# Nanobody design against a Colwellia NTF2 fold protein

The starting design was a 115-residue nanobody with no reliably modelled position on its target, an NTF2 fold domain-containing protein from an unclassified Colwellia. All structures and effects on binding here were computed, and none was tested by experiment.

Target sequence, possibly a single domain: MKILSIYALFVLLTLSFNASSEEVEIESRSHTTADGVTYVQKLALELTDLEATPKFDPSKEVVPISIKEAINLATTLYTQKIQREEFALGNISLNRFPHYKYRDKWFYQIEVIGNPFKGEPSVLLAVLLNGKVVMSVADGT

Starting nanobody: EVQLVESGGGLVQAGESLRLSCAASGSLSNLYLVGWYRQPPGKQREGVAAISFNDHAMYAESVKGRFAISKANAKNTVYLQMNSLRPEDTAVYYCKVDGSRGSYWGQGTQVTVSS

Predicted starting complex, target first:
């Protein structure tokens, strides 16, 4: 309950300070808590961050950030923000950006599964191929 | 779509054990977490245990050390081994799976622990 309030306040503050920058939503997911409350997590990137990522062709090149490096970057940010000892990796994928102008750019999408019984959120993270990491934010809609 | 069928509930005395099963069928790809929840009489549904696809198990504090969650991937089945049962473990137990496209619940199985 208080974790959702903290996330809502954090989202409101970040949106206020980012009014000059456009965002691209790359993923959203619905979750239902044990008490029946549904929330949506949204993973979004600012256009400037998207533009700063390197082009990549997986058929011709070695990925510039290994899966191991991507996991370490993602779980480091998770730990800094959520400060939990018990979490698990969920699905890990290398995805093309879902935008026609950035078809040659890719990112890792990494699920981190928190302990739902301690109010620890499961989140999505994007690891960009320049090393930047973005974590999903909760939206109580 | 995913369908979940719980089984293994029943009436037992305090201190005894039960093993719950959750058989999953349907479109099982992209599931990342499966777990057990329970609704005690007159109370809200609460979490019990969950296990990720890479076998990381998580427990509510009240059951830690007494309950064990496990998977049999070849059977698409998740188990909850419940040891040292107490009257306060009396509840309807529900299986839940979380996937990339949403969550799915079973219909529940009754567990009753008498003193």
């Amino acid at each position: 309950m208080k974790i959702l309030s903290i996330y809502a306040l954090f989202v409101l503050l970040t949106l206020s300070f980012n009014a000059s920058s456009e965002e691209v939503e790359i993923e959203s997911r619905s979750h239902t808590t044990a008490d029946g409350v549904t929330y949506v997590q949204k993973l979004a990137l600012e256009l400037t961050d998207l533009e700063a990522t390197p082009k990549f062709d997986p058929s011709k090149e070695v990925v510039p950030i290994s899966i191991k490096e991507a996991i370490n970057l993602a779980t480091t940010l998770y730990t800094q923000k959520i400060q939990r000892e018990e979490f698990a990796l969920g699905n890990i994928s290398l995805n093309r950006f879902p935008h026609y102008k950035y078809r040659d750019k890719w990112f890792y999408q990494i699920e981190v599964i928190g302990n739902p019984f301690k109010g620890e959120p499961s989140v999505l993270l994007a690891v960009l191929l320049n090393g930047k990491v973005v974590m999903s934010v909760a939206d109580g809609t | 779509e995913v369908q979940l069928v719980e089984s293994g509930g029943g009436l037992v005395q305090a201190g005894e054990s039960l093993r719950l099963s959750c058989a999953a069928s349907g479109s099982l790809s992209n599931l990342y977490l499966v777990g057990w929840y329970r609704q005690p009489p007159g109370k809200q549904r609460e979490g019990v245990a969950a296990i990720s696809f890479n076998d990381h198990a998580m427990y509510a504090e009240s059951v830690k050390g007494r309950f064990a969650i496990s998977k049999a991937n070849a059977k698409n089945t998740v188990y909850l081994q419940m040891n040292s049962l107490r009257p306060e473990d009396t509840a309807v137990y529900y299986c839940k799976v979380d996937g990339s496209r949403g969550s799915y619940w079973g219909q529940g199985t009754q567990v009753t622990v008498s003193s």

Residues are numbered sequentially along each chain, without an antibody numbering scheme. Each trial changed the best design so far, called the template, and was judged against it.

## Across the three CDR loops

Trial 1 changed the binder's serine 52 to aspartate in CDR2 and serine 100 to glycine in CDR3. With the template unplaced, neither serine had a known contact. The bottom line was poorer predicted binding. The pair added a charge and loosened the backbone, but no settled pose emerged to show which mattered.

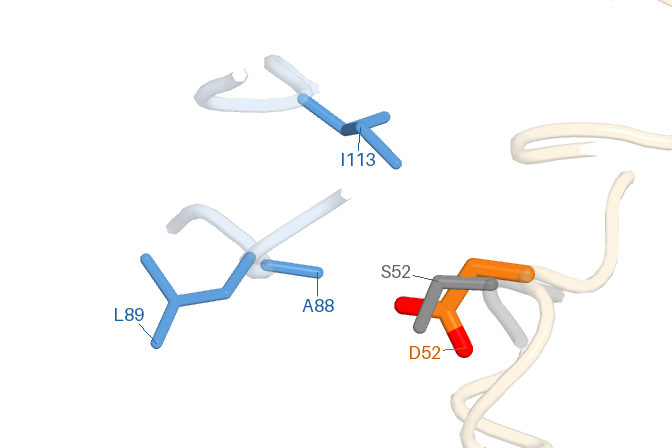
Serine 52 to aspartate with target Ala88, Leu89 and Ile113, showing the old side chain in gray, the new one in orange and target residues in blue. Only one of the repeated predictions is pictured each time, with dashes for its possible hydrogen bonds; the text follows the consensus of the predictions, so the two can differ.

Trial 2 changed tyrosine 32 to glutamate in CDR1, with alanine 50 to tryptophan and phenylalanine 53 to tryptophan in CDR2. None had an assigned partner. The predicted effect on binding was a reduction. Two large rings and an acid left the nanobody unplaced, so no contacts explained the loss.

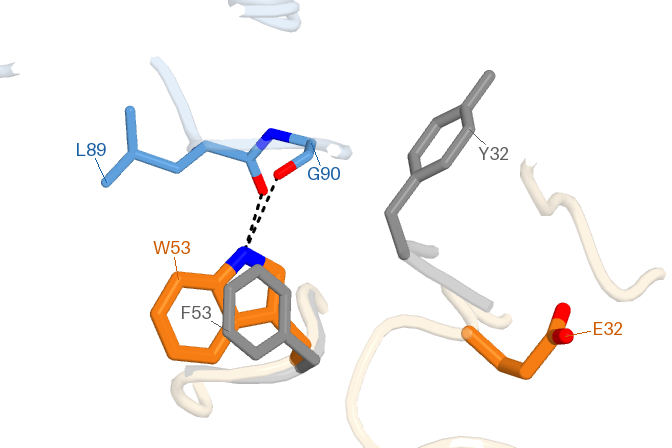
Tyrosine 32 to glutamate and phenylalanine 53 to tryptophan with target Leu89 and Gly90, the old binder laid onto the new pose.

Trial 3 changed only lysine 96 to phenylalanine, at the base of CDR3, where contacts were also unknown. This left the modelled hold on the target looser. The pose stayed uncertain, though the lysine's charge or its ability to donate hydrogen bonds may have been useful.

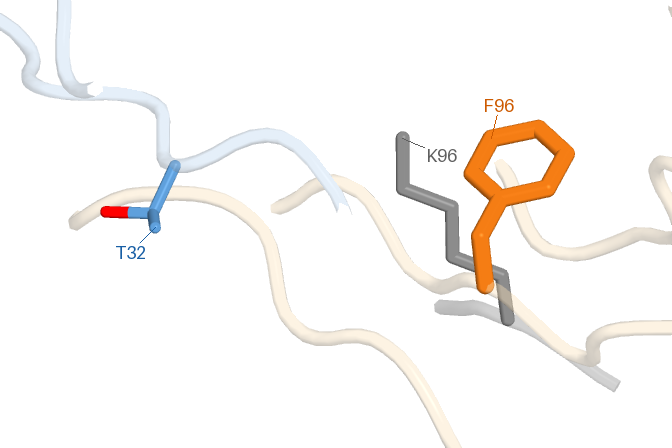
Lysine 96 to phenylalanine with target Thr32.

Trial 4 combined alanine 50 to serine and tyrosine 59 to arginine in CDR2 with glycine 102 to serine in CDR3, all without established contacts. Per the model, binding moved downward. The more polar variant found no dependable placement, and the cause could not be traced.

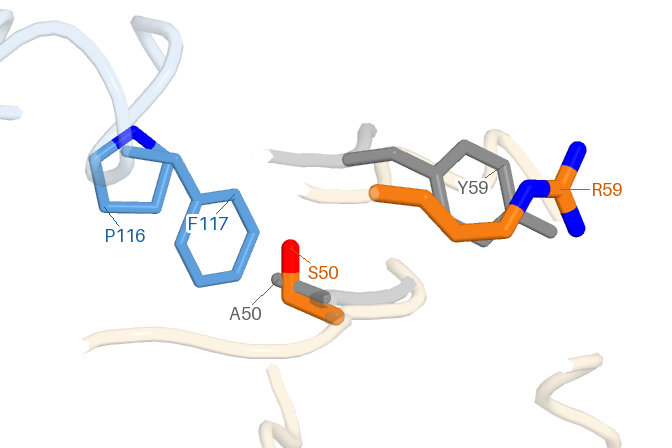
Alanine 50 to serine and tyrosine 59 to arginine with target Pro116 and Phe117.

Trial 5 returned to a residue with no known partner, changing serine 52 to leucine. The binder ended up binding worse in the prediction, again without a settled pose. Both replacements tried here were larger than serine, so space may have been limited, although only leucine was tested alone.

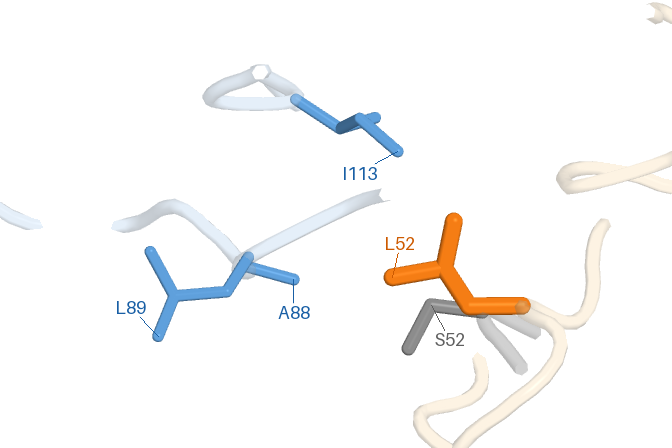
Serine 52 to leucine with target Ala88, Leu89 and Ile113.

Trial 6 changed tyrosine 32 to arginine and leucine 33 to glycine in CDR1, and asparagine 54 to aspartate in CDR2. Their contacts were undefined. The upshot was poorer computed binding. CDR1 had given up two side chains suited to nonpolar packing, but without a trustworthy pose that was only a possible reason.

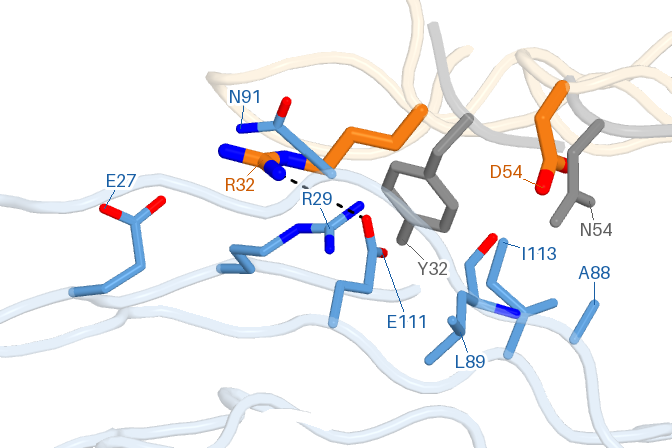
Tyrosine 32 to arginine and asparagine 54 to aspartate with target residues including Arg29, Leu89, Glu111 and Ile113.

Trial 7 changed lysine 96 to isoleucine and serine 100 to valine, two CDR3 residues with no assigned contacts. The modelled effect was a reduction in binding, and the pose remained unresolved. As in trial 3, a nonpolar residue had replaced Lys96, though the valine could also have contributed.

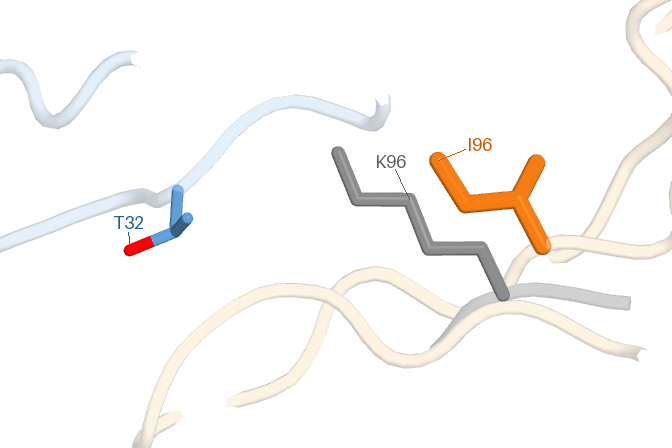
Lysine 96 to isoleucine with target Thr32.

## CDR2 and neighbouring positions

Trial 8 changed tyrosine 32 to lysine and phenylalanine 53 to valine, removing two rings whose partners were unknown. The predicted hold became looser, with no reliable placement. Every variant with a charge at position 32 had now lost ground, but always alongside other changes.

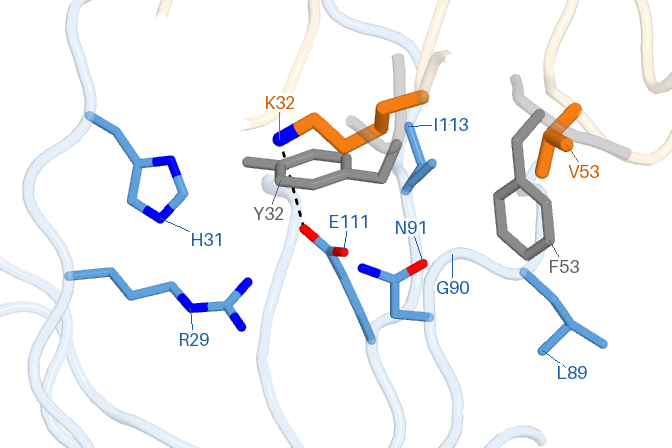
Tyrosine 32 to lysine and phenylalanine 53 to valine with target residues including Arg29, Leu89, Glu111 and Ile113.

Trial 9 changed phenylalanine 53 to proline by itself, still with no contacts to go on. Per the model, binding moved neither up nor down, and the starting design remained the template. The variant was also unplaced. Its tolerance of proline suggested that the ring had contributed little.

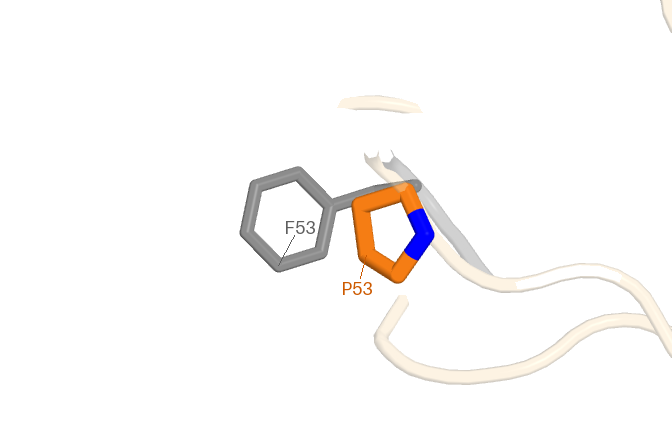
Phenylalanine 53 to proline, the old binder laid onto the new pose, with no target residue close enough to draw.

Trial 10 changed histidine 56 to lysine and methionine 58 to phenylalanine in CDR2, and serine 100 to arginine in CDR3. None had a defined contact beforehand. The binder was predicted to bind better, and this variant became the template.

A credible pose now appeared. Phe58 lay against the target's stretch from Ile113 through Gly114, Asn115 and Pro116 to Phe117, while Lys56 rested on target Ala88. Arg100 formed a salt bridge with target Glu27, despite lying near the like charge of target Arg29. A flat ring plausibly suited the glycine- and proline-containing loop, but the gain belonged to the three changes together.

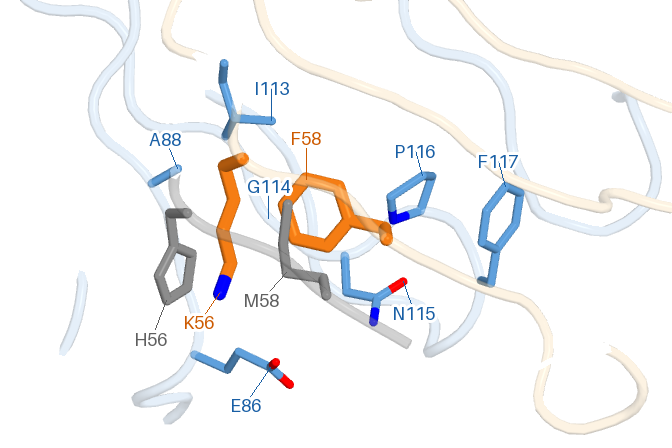
Methionine 58 to phenylalanine and histidine 56 to lysine with target Glu86, Ala88 and Ile113 through Phe117.

Trial 11 changed asparagine 54 to histidine. The asparagine had hydrogen-bonded to the backbone of target Leu89. The bottom line was improved predicted binding, and the change was carried forward.

His54 kept that bond and also packed against target Gly90, probably because its ring could both bond and cover a strand where no side chain stood in the way. Elsewhere, binder Ala50 reached target Pro116 and Arg100 gained a salt bridge to target Glu111. Binder Tyr32, Leu33 and Phe58 lost contact with target Arg29, Ile113 and Phe117, respectively, so some of the benefit may have come from repositioning.

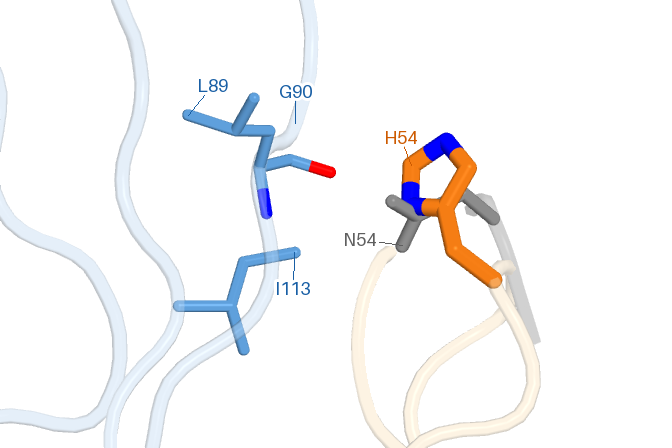
Asparagine 54 to histidine with target Leu89, Gly90 and Ile113.

Trial 12 changed tyrosine 32 to phenylalanine, leucine 33 to isoleucine and tyrosine 59 to phenylalanine. Tyr32 had packed against target Ile113, Pro121 and Ser122, Leu33 had sat on Pro116, and Tyr59 had only grazed Phe117. The effect on computed binding was a large reduction.

The pose was no longer dependable. The changes merely removed two hydroxyls and moved a branch point, which suggested that the fit relied on fine details of shape or polarity. No single change could be blamed.

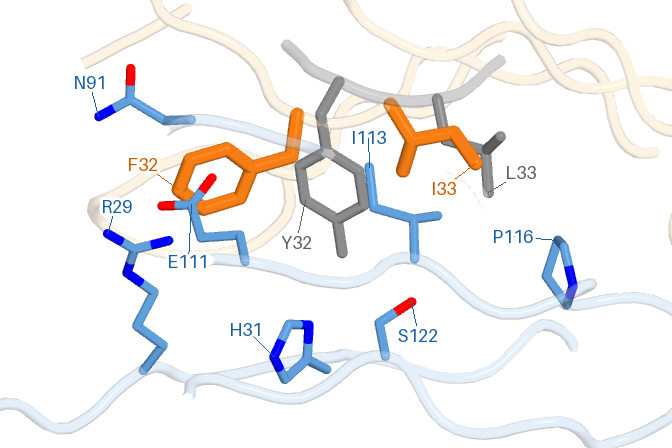
Tyrosine 32 to phenylalanine and leucine 33 to isoleucine with target residues including Ile113, Pro116 and Ser122.

## CDR3 and the flank of CDR2

Trial 13 changed arginine 101 to aspartate in CDR3. The arginine had just brushed target Ser30. The modelled hold stayed about as it was, and the template was kept. Asp101 made no lasting contact with the target, so the position probably lay too far out for a charge reversal to matter.

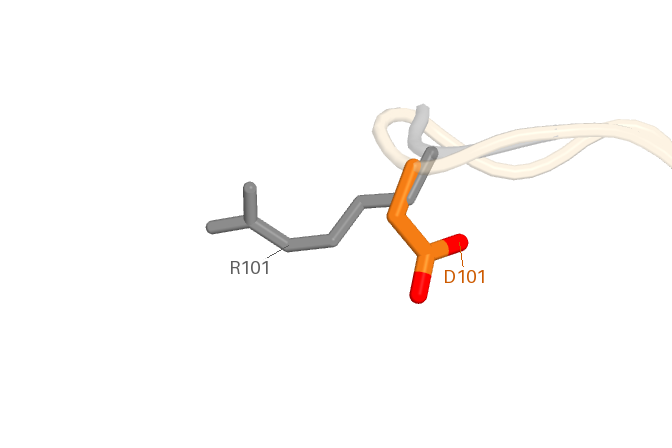
Arginine 101 to aspartate, with no target residue close enough to draw.

Trial 14 changed aspartate 98 to tryptophan and serine 103 to aspartate, both in CDR3. Asp98 had only skimmed target Pro121, and Ser103 had lightly touched His31 and Thr32. Per the model, binding moved upward, and both changes entered the template.

Trp98 packed against target Pro116 and Pro121, while Asp103 lay against target His31 and hydrogen-bonded to the Thr32 backbone. In CDR1, Tyr32 gained a hydrogen bond to target Ser122, and Leu33 added contacts with target Ile113 and Pro121. Aromatic faces pack well on proline rings, and a carboxylate can accept a bond from a backbone amide, so either change may have helped.

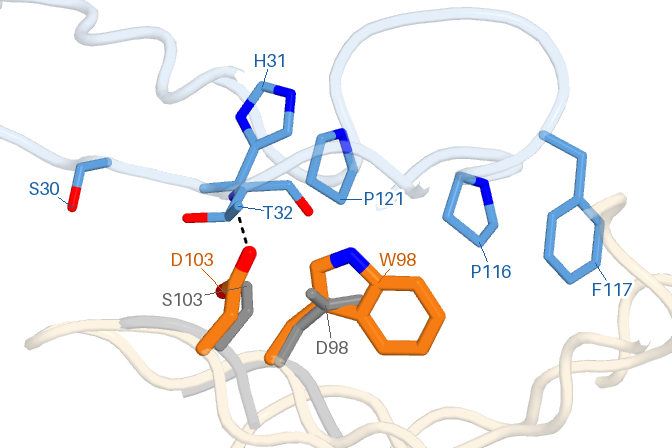
Aspartate 98 to tryptophan and serine 103 to aspartate with target residues including His31, Thr32, Pro116 and Pro121.

Trial 15 changed lysine 56 to glycine, tryptophan 98 to aspartate and arginine 100 to serine. Lys56 had packed against target Glu86 and Ala88, forming a salt bridge with the glutamate. Trp98 had covered the two prolines, and Arg100 had lain against target Arg29 while pairing with Glu111. The binder ended up binding far worse in the model.

Gly56 scarcely reached Ala88, Asp98 had no steady partner, and Ser100 only brushed Arg29 and Ser30. Both Tyr32 and Leu33 came away from target Pro121, and Tyr32 also left Ser122. New contacts, including a His54 hydrogen bond to the target's Gly90 backbone, apparently could not offset losing two salt bridges and the proline packing.

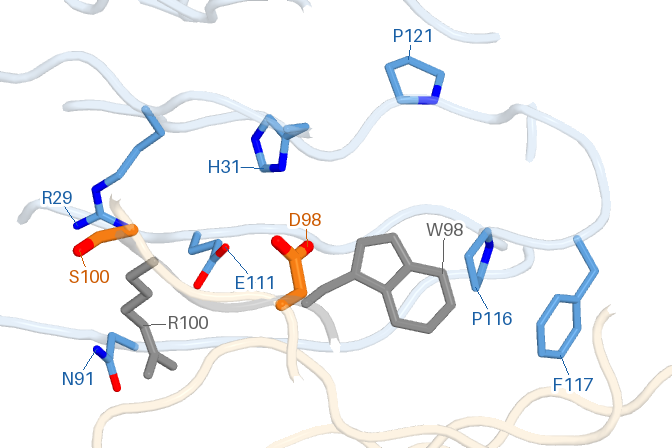
Arginine 100 to serine and tryptophan 98 to aspartate with target residues including Arg29, Glu111, Pro116 and Pro121.

Trial 16 changed only phenylalanine 58 to isoleucine. The ring had packed against target Glu86, Gly114, Asn115 and Pro116. The result was much poorer predicted binding, and the nanobody lost its reliable placement. Isoleucine is also hydrophobic, so this loop probably needed the breadth and flatness of the ring.

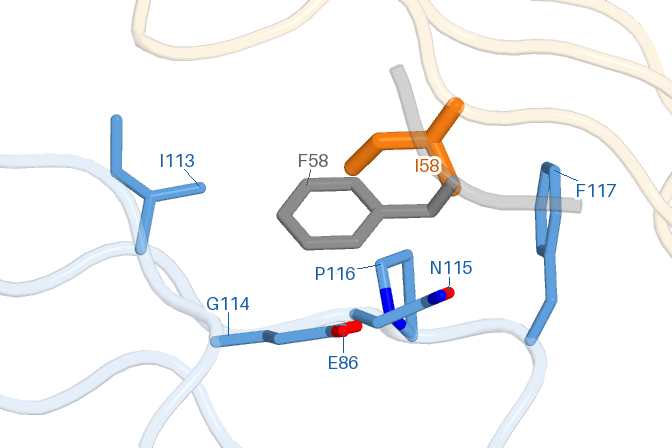
Phenylalanine 58 to isoleucine with target Glu86 and Ile113 through Phe117.

Trial 17 changed glycine 99 to lysine and arginine 100 to serine. Gly99 had grazed target Ser30, while Arg100 had bridged to Glu111 from beside Arg29. The predicted effect on binding was a reduction.

Lys99 made only slight contact with target Ser30 and His31. Ser100 hydrogen-bonded to target Arg29, both it and binder Gly102 formed backbone bonds with Ser30, and Tyr32 reached target Glu111. The lost salt bridge may have outweighed these additions and the relief of charge repulsion, though losing the flexible glycine could also have hurt.

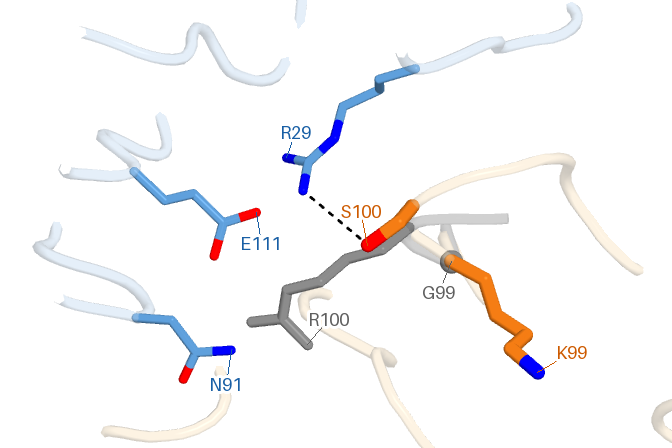
Arginine 100 to serine and glycine 99 to lysine with target Arg29, Asn91 and Glu111.

## The assembled interface

The best design was the template from trial 14, carrying His54, Lys56, Phe58, Trp98, Arg100 and Asp103. It was predicted to bind far better than the start, with moderate confidence in the interface.

Final nanobody: EVQLVESGGGLVQAGESLRLSCAASGSLSNLYLVGWYRQPPGKQREGVAAISFHDKAFYAESVKGRFAISKANAKNTVYLQMNSLRPEDTAVYYCKVWGRRGDYWGQGTQVTVSS

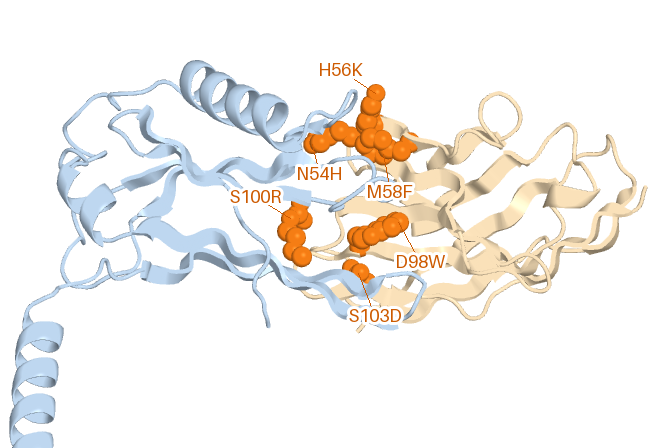
The whole final complex, with the target in pale blue, the binder in pale orange and side chains that differ from the start as orange spheres.

The predictions favored aromatic and nonpolar cover over the target's Ile113 to Ser122 region. The clearest requirement was a flat ring at binder position 58, against Gly114 to Pro116. Trp98 covered both prolines, supported by Tyr32 and Leu33, while small residues at binder positions 50 and 52 sat against Pro116, Phe117 and Ile113. Framework residues Tyr37, Arg45 and Trp105 packed on target Ala34.

Around this core, the models favored long, positive side chains at binder positions 56 and 100, facing target Glu86 and Glu111. They also favored hydrogen bonding to the target's backbone, by Lys96 and Asp103 at Thr32, and histidine over asparagine at position 54 beside Leu89. Only the preferences at 52, 54, 58 and 96 had support from single changes, and those at 52 and 96 came before any reliable pose.

The predictions argued against an aliphatic residue at 58, a nonpolar one at 96, added bulk at 52, and shortening Lys56, Trp98 and Arg100 together. Even conservative changes at 32, 33 and 59 were costly in combination. Positions 53 and 101 each tolerated the one substitution tested alone, and appeared to offer the most freedom.